# Exploring a minibinder interface on a dioxygenase subunit

The target is the aromatic-ring-hydroxylating dioxygenase subunit beta from Pseudonocardiaceae.

Target sequence: MTITRDEAEAFLYAEARLADEHRYDEWEELWADEALYWVPAGPGSVADPESQISVIYDNRSRIGLRVAQLKTGKRHSQDPLSTVAHLVSNVEIEATEENGVRTRATFLAVESRIRGLTTWAGTVRHSLVRDGGKIRMSRKVVLLVNRDQPLPTMSFLI

Starting minibinder: SILEKKAIEKMEKYRKQLEEVKKGDDEKTKYVAEEMEIALIAMNKYKNKGKYDIALDLEKILDKLMKIWQ

Folding the sequences together gives this model.
């Protein structure tokens, strides 16, 4: 059963809202059992994650570990939780498959911390699959516009 | 199931190792103990959801932490 554009768009907005609201368990439940959460760093090609450094490179179990770490907050980031707002726009369907879709979107996130505001921007790609009547993500790749420069530590779900 | 028994046995092993790690008080030991606790919380969550293969995949993290501590 295919995923419609309206369903894909709604998923992207719901995922961003859960991330903004630090609703970590609900955000984690959006993931399929086969999963890749990938935020590459450095100027290399994004075709092969094993050949480059990554800010985030998680399979499904590591996504769960990341959520557990975020829920404890202070000890592992050494920073308080950020106040964040994501804007997701320019949603395009890149491919339609029998049981899923691949999407591309532009995102902007404004993060507020005690030291001020930080802007995060880039392209985000999702692979979405229909799993027993629910839509889940099996892949999320975030290509930051400044990924070839030193990146600050993230205390939120990008 | 075989995977369920394996997950329970492995988690019990790591809980015992964590109790030994917690006896120390230096910064490295505190770091290892905290990371092991977080990983075991995640393992238990997946075990309770019946996702035993995902829970067991976290064994790699616990094994690395024990090597750092030793």
């Amino acid at each position: 059963m295919t995923i419609t554009r309206d369903e894909a768009e709604a998923f992207l907005y719901a995922e961003a809202r859960l991330a903004d609201e630090h609703r970590y368990d609900e955000w984690e439940e959006l993931w399929a059992d086969e999963a890749l959460y990938w935020v590459p760093a450095g100027p290399g090609s994004v075709a092969d994650p094993e050949s480059q450094i990554s800010v985030i490179y998680d399979n499904r179990s590591r996504i769960g570990l990341r959520v557990a770490q975020l829920k404890t907050g202070k000890r592992h980031s050494q920073d308080p939780l950020s106040t964040v707002a994501h804007l997701v726009s320019n949603v395009e369907i890149e491919a339609t498959e029998e049981n899923g879709v691949r999407t591309r979107a532009t995102f902007l996130a404004v993060e507020s911390r005690i030291r001020g505001l930080t802007t995060w921007a880039g392209t985000v790609r999702h692979s979405l699959v229909r799993d027993g009547g629910k839509i889940r993500m099996s892949r999320k790749v975030v290509l930051l516009v400044n990924r070839d420069q030193p990146l600050p530590t993230m205390s939120f779900l990008i | 199931s075989i995977l369920e028994k394996k997950a329970i046995e492995k988690m019990e092993k790591y809980r015992k190792q964590l109790e030994e790690v917690k006896k120390g008080d230096d910064e490295k030991t505190k770091y290892v103990a905290e990371e092991m606790e977080i990983a075991l919380i995640a393992m238990n969550k997946y075990k309770n959801k019946g996702k035993y293969d995902i829970a067991l995949d976290l064994e790699k993290i616990l094994d690395k932490l024990m090597k750092i501590w030793q």

All structures and all effects of sequence changes described here are computed predictions, not measurements.

## Helices 2 and 3 of the binder

What does R15K/L58Y do to the starting design?

Prediction: The modelled interface deteriorates sharply, with no reliable placement of the binder. Binder Arg15, in helix 1, has no stable target contact, whereas Leu58, in helix 3, rests against target Ser61. A bulky tyrosine may fit poorly there, though the two changes are not separated.

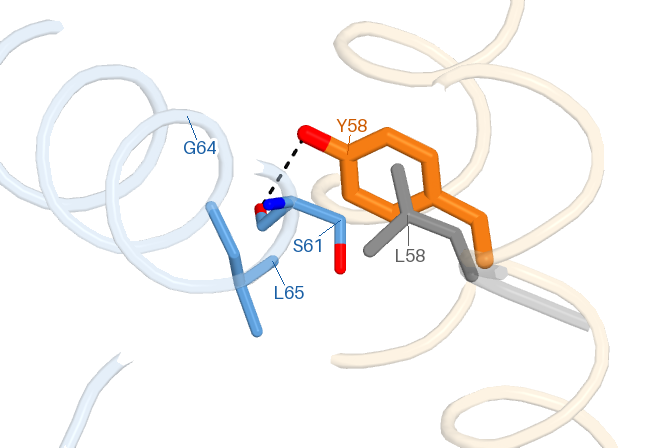
L58Y near target Ser61, Gly64 and Leu65, with the old side chain gray, the new one orange and target residues blue. Throughout, dashed lines are the polar contacts of just the one model drawn; only those that persist from model to model count as bonds in the text.

How does the starting design respond to E34D/E35Q/K45R/I61F?

Prediction: The modelled interface improves, and all four changes are carried forward. In binder helix 2, Asp34 forms a salt bridge to target Lys74 that the longer glutamate lacked, and Gln35 keeps the hydrogen bond to target Gln69. Arg45 extends the lysine's pairing with target Glu28 to Asp25 and Glu29, although it also nears the target's positive Lys71. In helix 3, Phe61 lies against target Leu65, where isoleucine also met Arg62. The added charge pairs may help, but no single change can take the credit.

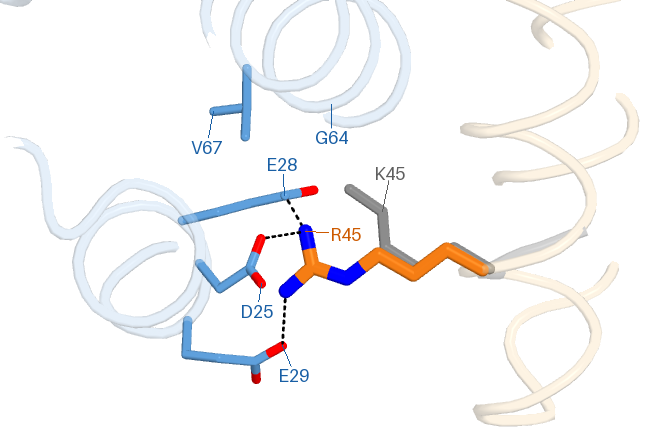
K45R beside target Asp25, Glu28 and Glu29.

What follows from A39Y/R45N/Y46H/F61Y on this new background?

Prediction: There is a large deterioration in the modelled interface. Neutral Asn45 gives up all three of the arginine's salt bridges. Binder Tyr46 hydrogen-bonds to target Glu28 and Arg60, but the shorter histidine engages only target Ser61. Tyr39 meets target Leu65, Tyr61 shifts to target Arg62, and Gln35 loses target Gln69. New contacts from binder Ala42 to target Leu65 and binder Lys49 to target Glu28 apparently cannot compensate.

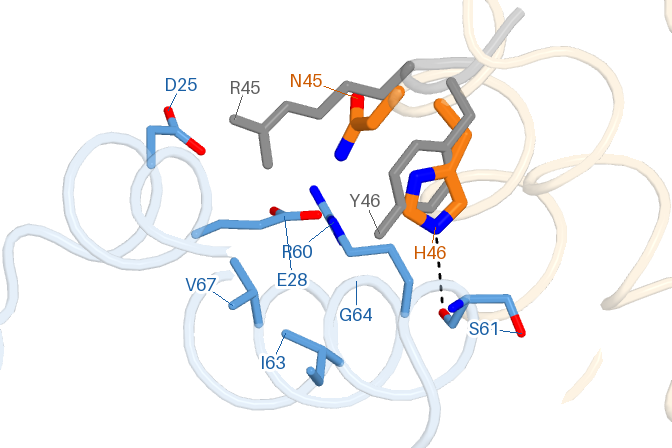
Y46H and R45N near target Asp25, Glu28, Arg60 and Ser61.

What happens with A39M/L58K?

Prediction: The modelled interface deteriorates greatly, and the binder's position becomes uncertain. In the best design so far, Ala39 only grazes target Leu65, and Leu58 sits against target Ser61. Methionine may need too much room, while lysine brings a charge that could be costly to bury.

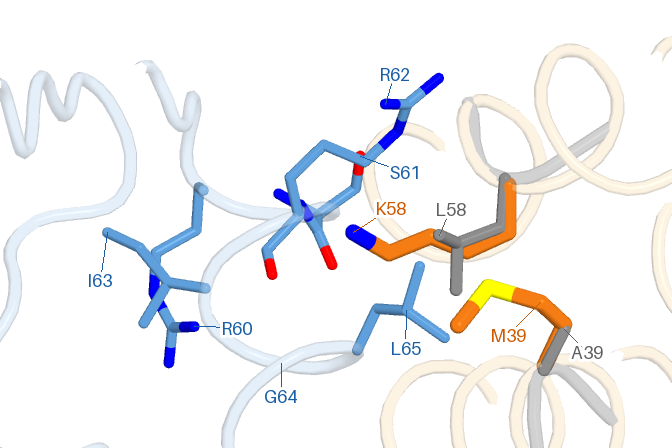
L58K and A39M overlaid on the earlier pose, near target Ser61, Arg62 and Leu65.

## The edges near target Asp33 and Lys74

Where does D34R/I54E lead?

Prediction: It leads to a steep deterioration of the modelled interface. Arg34 loses the aspartate's salt bridge to target Lys74. In helix 3, binder Ile54 nestles among target Asp33, Arg60 and Ser61; glutamate keeps the Arg60 contact but brings negative charge near Asp33. Both changes match the sign of a nearby target charge, which plausibly explains the result.

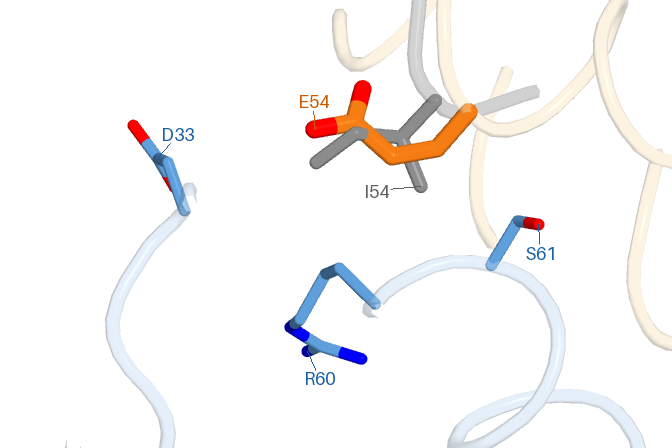
I54E among target Asp33, Arg60 and Ser61.

How does the binder fare with I38F/L58F?

Prediction: The modelled interface deteriorates severely, leaving no dependable arrangement of the two chains. Binder Ile38, in helix 2, lies against target Ala68, Gln69 and Lys74, and Leu58 against target Ser61. Phenylalanine preserves their nonpolar character, so its rigid shape is a likelier difficulty.

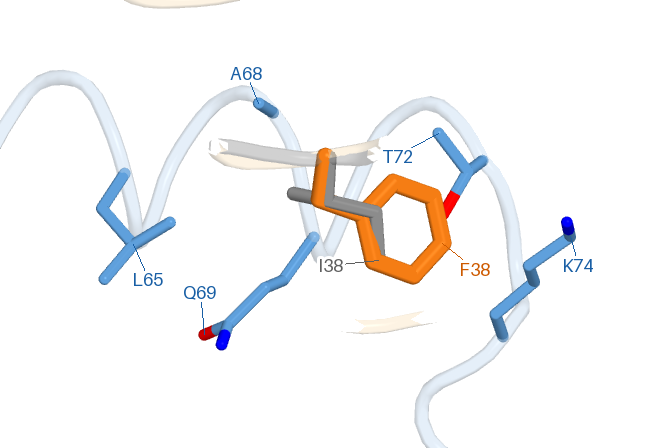
I38F overlaid on the earlier pose, near target Ala68, Gln69 and Lys74.

What is the effect of D34E/Q35N/Y46E/L58P?

Prediction: A major deterioration leaves the modelled interface unresolved. The first two changes alter the reach of side chains that bond to target Lys74 and Gln69. Glu46 removes a ring lying against target Arg60, Ser61 and Gly64, and could repel target Glu28. Proline, which lacks a backbone hydrogen-bond donor, may also disrupt binder helix 3.

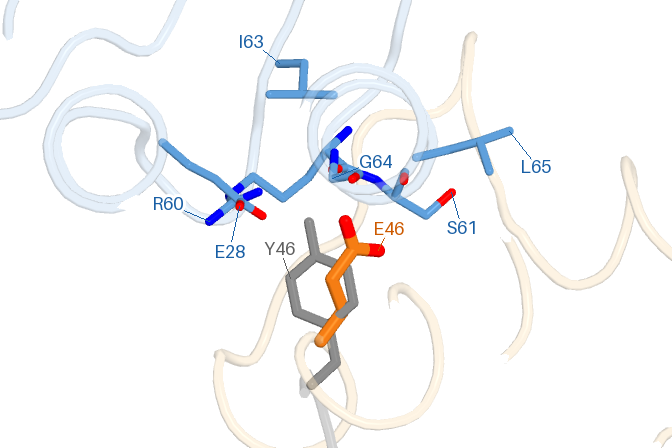
Y46E overlaid on the earlier pose, near target Glu28, Arg60 and Gly64.

What comes of I38F/Y46T/K49H/K51S?

Prediction: The modelled interface deteriorates heavily, and the binder cannot be placed with confidence. Binder Lys49 pairs with target Glu29, and Lys51, in a binder loop, pairs with target Asp33. Histidine is mostly uncharged and serine is neutral, so both pairings are probably forfeited. Threonine also lacks the reach of Tyr46, and Phe38 adds bulk beside target Ala68.

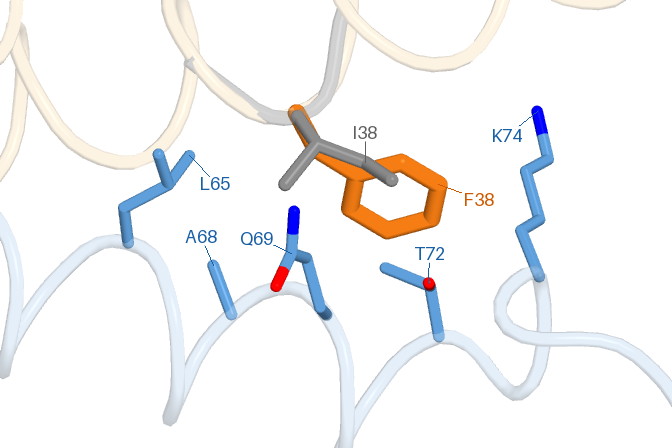
I38F from this variant overlaid on the earlier pose, near target Leu65, Ala68 and Thr72.

## Around target Gly64, Leu65 and Ala68

What does A42L/R45K bring?

Prediction: It improves the modelled interface, and this variant becomes the best design so far. Binder Ala42, in helix 2, only brushes target Gly64, Leu65 and Ala68, whereas leucine settles against all three. Small glycine and alanine residues plausibly leave room for a nonpolar side chain of this size. Restored Lys45 pairs only with target Glu28, but avoids the arginine's closeness to target Lys71. Either change could contribute, and the gain comes even though binder Ile38 loosens from target Ala68 and Gln69.

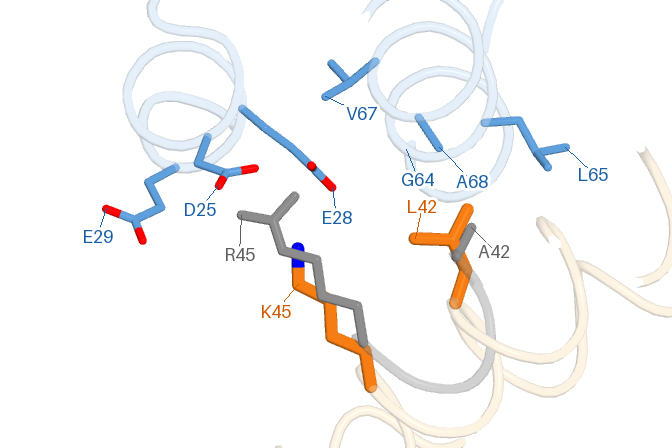
R45K and A42L near target Glu28, Gly64, Leu65 and Ala68.

With Leu42 and Lys45 carried forward, what does Q35R/I38V/L42V/D57L do?

Prediction: The modelled interface deteriorates drastically, with no credible docking. Binder Gln35 hydrogen-bonds to target Gln69 and the backbone of target Lys74, where arginine would add a like charge. The valines shorten two nonpolar side chains. In helix 3, binder Asp57 hydrogen-bonds to target Asn59 and Ser61, which a leucine side chain cannot do.

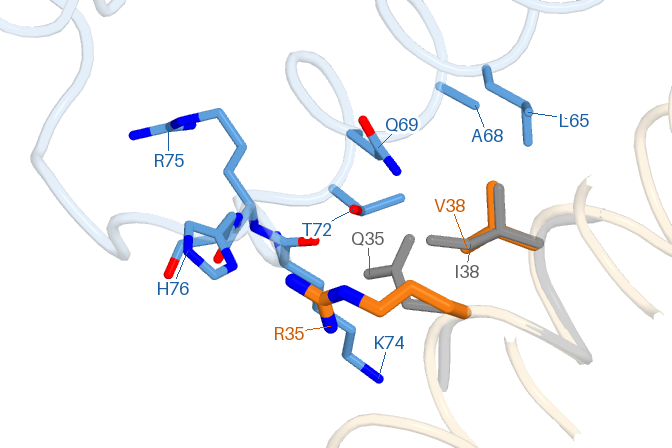
Q35R and I38V overlaid on the earlier pose, near target Gln69, Thr72 and Lys74.

How does Q35S/A39I/I54N/L58H turn out?

Prediction: Deterioration of the modelled interface is pronounced, and no position for the binder is trustworthy. Serine may be too short for the hydrogen bonds of Gln35, and isoleucine may crowd target Leu65. Asparagine and histidine make the helix 3 face more polar, where binder Ile54 meets target Arg60 and Leu58 now meets target Ser61 and Leu65.

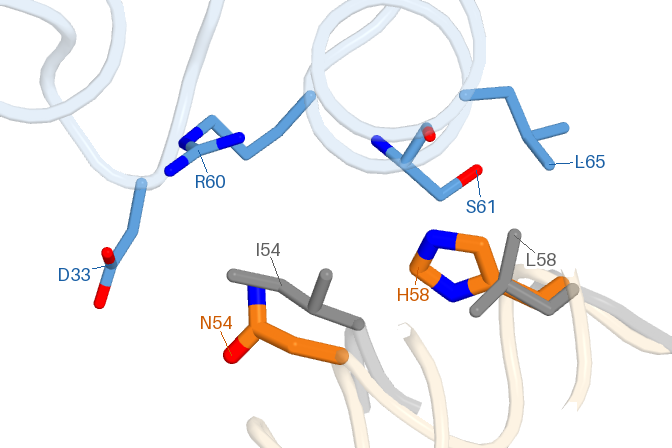
I54N and L58H overlaid on the earlier pose, near target Asp33, Arg60, Ser61 and Leu65.

What results from Y31H/I38K/L42W/K51E?

Prediction: The modelled interface deteriorates greatly and has no clear geometry. Binder Tyr31 has no lasting target contact to lose. Tryptophan may overfill the space leucine occupies by target Gly64 and Ala68. Lys38 could repel target Lys74, and Glu51 puts an acid in place of the partner of target Asp33.

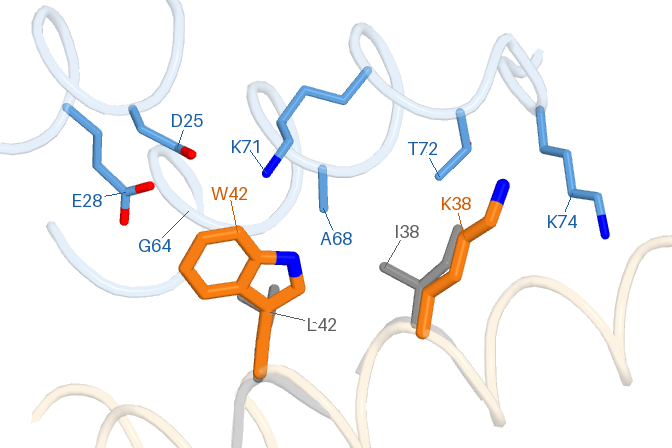
L42W and I38K overlaid on the earlier pose, near target Gly64, Ala68 and Lys74.

What happens under D34S/I38V/L42G/L58I?

Prediction: The modelled interface deteriorates by a wide margin. Gly42 loses all of the leucine's packing and may weaken its own helix. Ser34 still touches target Lys74 but cannot form a salt bridge, and Ile58 only skims target Ser61 and Leu65. Val38 gains contact with target Ala68 and Lys74, and Tyr46 with target Arg60, but these seem poor substitutes for the central packing.

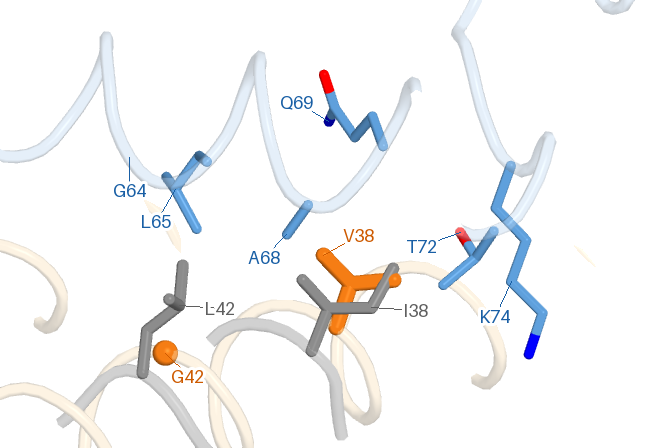
I38V and L42G near target Gly64, Leu65 and Ala68.

## Binder helix 3 and its surroundings

What difference does K13M/D34E/D53K/F61T make?

Prediction: The modelled interface is essentially unchanged, and the changes are not kept. Binder positions 13 and 53 have no stable target contact before or after. Thr61 touches target Leu65 as phenylalanine does, suggesting that a ring is unnecessary. Glu34 loses the salt bridge to target Lys74 and just grazes target Thr72, while Leu42 loses target Gly64. Those two contacts appear dispensable in this combination.

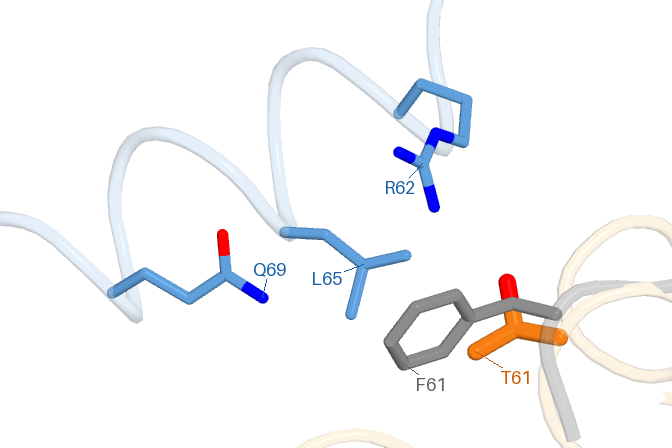
F61T near target Arg62, Leu65 and Gln69.

What becomes of the design with A39F/Y46Q/I54V/F61Y?

Prediction: The modelled interface deteriorates strongly, and the binder moves to another surface. Phe39 and Tyr61 leave target Leu65 for a nonpolar patch including target Leu87 and Val110. Gln46 trades the tyrosine's hydrogen bond with target Glu28 for contact with target Leu117, which Val54 also brushes. These contacts belong to a different arrangement, so they do not show which change disfavors the original site.

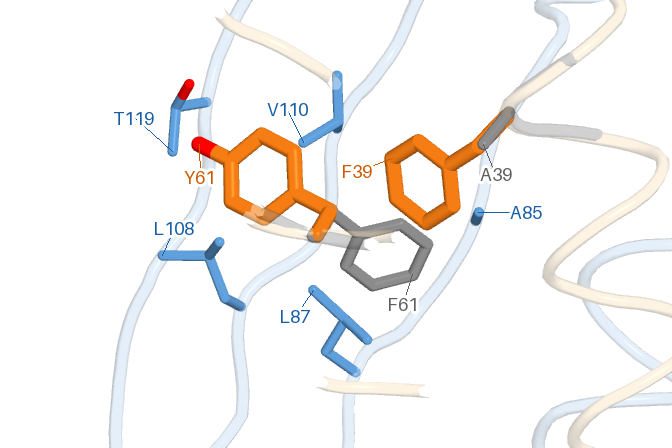
F61Y and A39F near target Ala85, Leu87, Leu108 and Val110, with the old binder overlaid on the variant's pose.

How does Y31E/I54A play out?

Prediction: A large deterioration leaves the modelled interface without a settled form. Alanine removes most of the side chain that binder Ile54 lays against target Asp33, Arg60 and Ser61. Since Tyr31 makes no consistent target contact, lost packing at position 54 is the likelier cause, though an indirect effect of Glu31 remains possible.

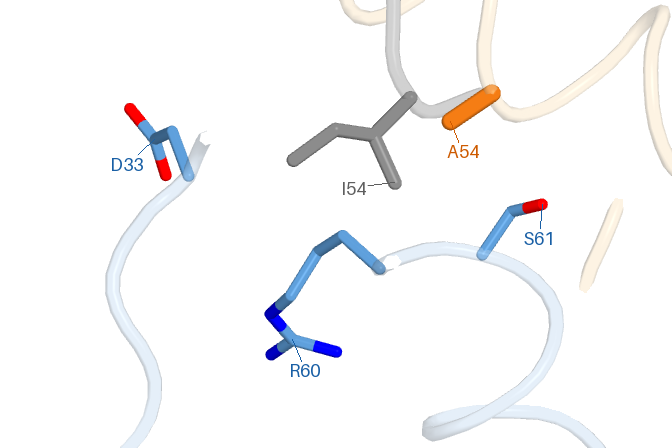
I54A beside target Asp33, Arg60 and Ser61.

## The face of binder helix 2

What does I38E/A39V produce?

Prediction: The modelled interface deteriorates substantially. Where isoleucine makes only light contacts, Glu38 meets target Ala68 and hydrogen-bonds to target Thr72 and the Gln69 backbone. Val39 grazes target Leu65, as alanine does. However, binder Asp34 loses target Lys74, and Leu42 loses target Ala68. The cost of partly burying an acid may outweigh its new bonds, but the contacts alone do not explain so large a drop.

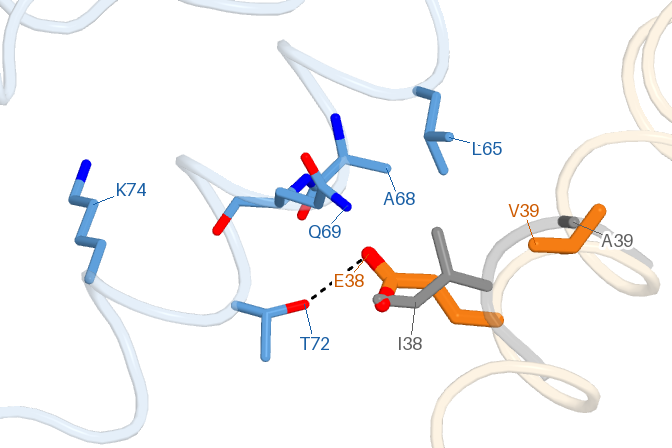
I38E and A39V near target Leu65, Ala68, Gln69 and Thr72.

What is the outcome of D34G/L58Y?

Prediction: The modelled interface deteriorates sharply. Gly34 has no side chain to pair with target Lys74. Tyr58 hydrogen-bonds to the backbone of target Ser61 but gives up the leucine's contact with target Leu65. Binder Leu42 also loses target Gly64 and Ala68, suggesting that the ring disturbs neighboring packing, although glycine could also unsettle helix 2.

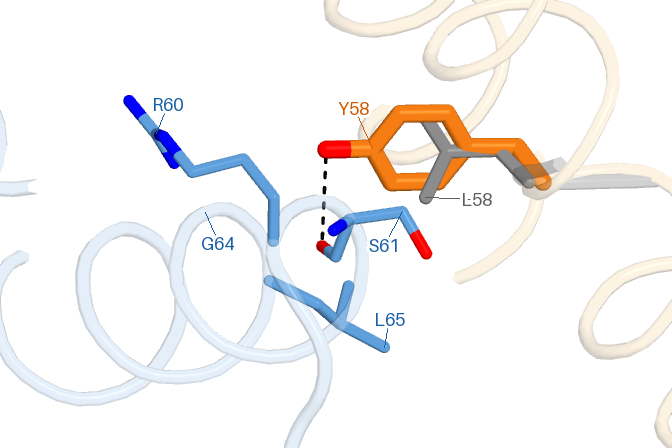
L58Y near target Arg60, Ser61, Gly64 and Leu65.

What follows from I38M/A39R/L42R/Y46D?

Prediction: The modelled interface deteriorates severely, with no convincing fit between the chains. The two arginines put long, charged side chains by the nonpolar patch around target Leu65. Asp46 could repel target Glu28, to which tyrosine donates a hydrogen bond. Any effect of the milder switch to Met38 cannot be distinguished.

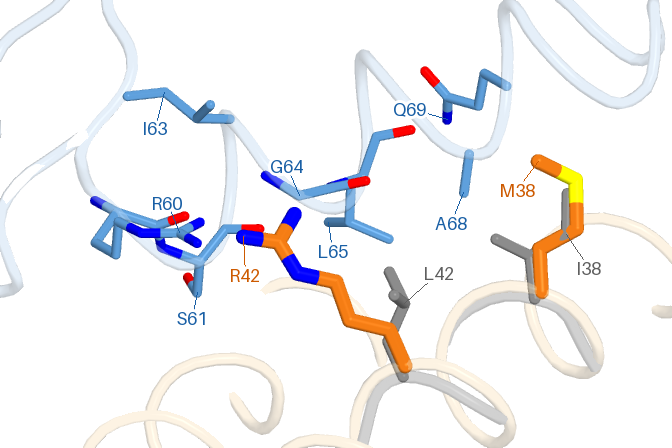
I38M and L42R overlaid on the earlier pose, near target Gly64, Leu65, Ala68 and Gln69.

## What this target wants from a binder

The best design overall is the one reached with A42L/R45K, which differs from the start by E34D/E35Q/A42L/I61F. Its modelled interface is greatly improved over the start and is predicted with confidence.

Final sequence: SILEKKAIEKMEKYRKQLEEVKKGDDEKTKYVADQMEIALILMNKYKNKGKYDIALDLEKFLDKLMKIWQ

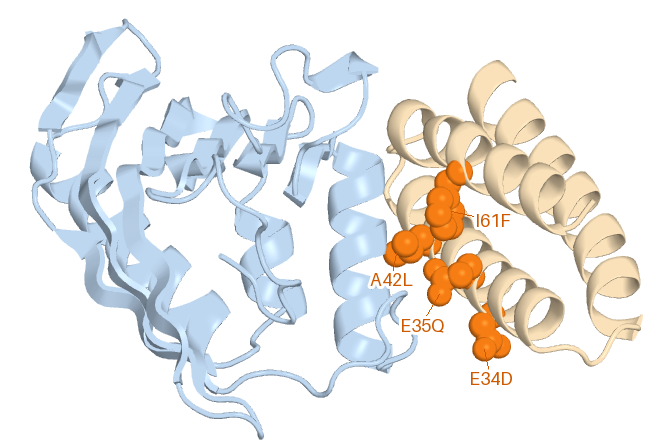
The final complex, with the target pale blue, the binder pale orange and side chains that differ from the start as orange spheres.

Because every variant combines changes, preferences at single positions are inferences. The predictions favor a center of medium-sized nonpolar binder residues: Leu42 against target Gly64, Leu65 and Ala68, Ile54 against target Asp33, Arg60 and Ser61, and Leu58 against target Ser61 and Leu65. They also favor keeping Ile38 and a small Ala39. Binder position 61 seems more tolerant, touching target Leu65 as either phenylalanine or threonine.

Around this center, the predictions favor complementary polar groups. Binder Lys45 and Tyr46 engage target Glu28, Lys51 pairs with target Asp33, Asp57 bonds to target Asn59 and Ser61, and Gln35 bonds to target Gln69. Binder Asp34 suits target Lys74, though that salt bridge appears optional.

The predictions disfavor like charges near target Glu28, Asp33 and Lys74, charged or bulky residues at binder positions 38, 39, 42 and 58, smaller side chains at 42 and 54, and replacing Tyr46 with a shorter polar residue.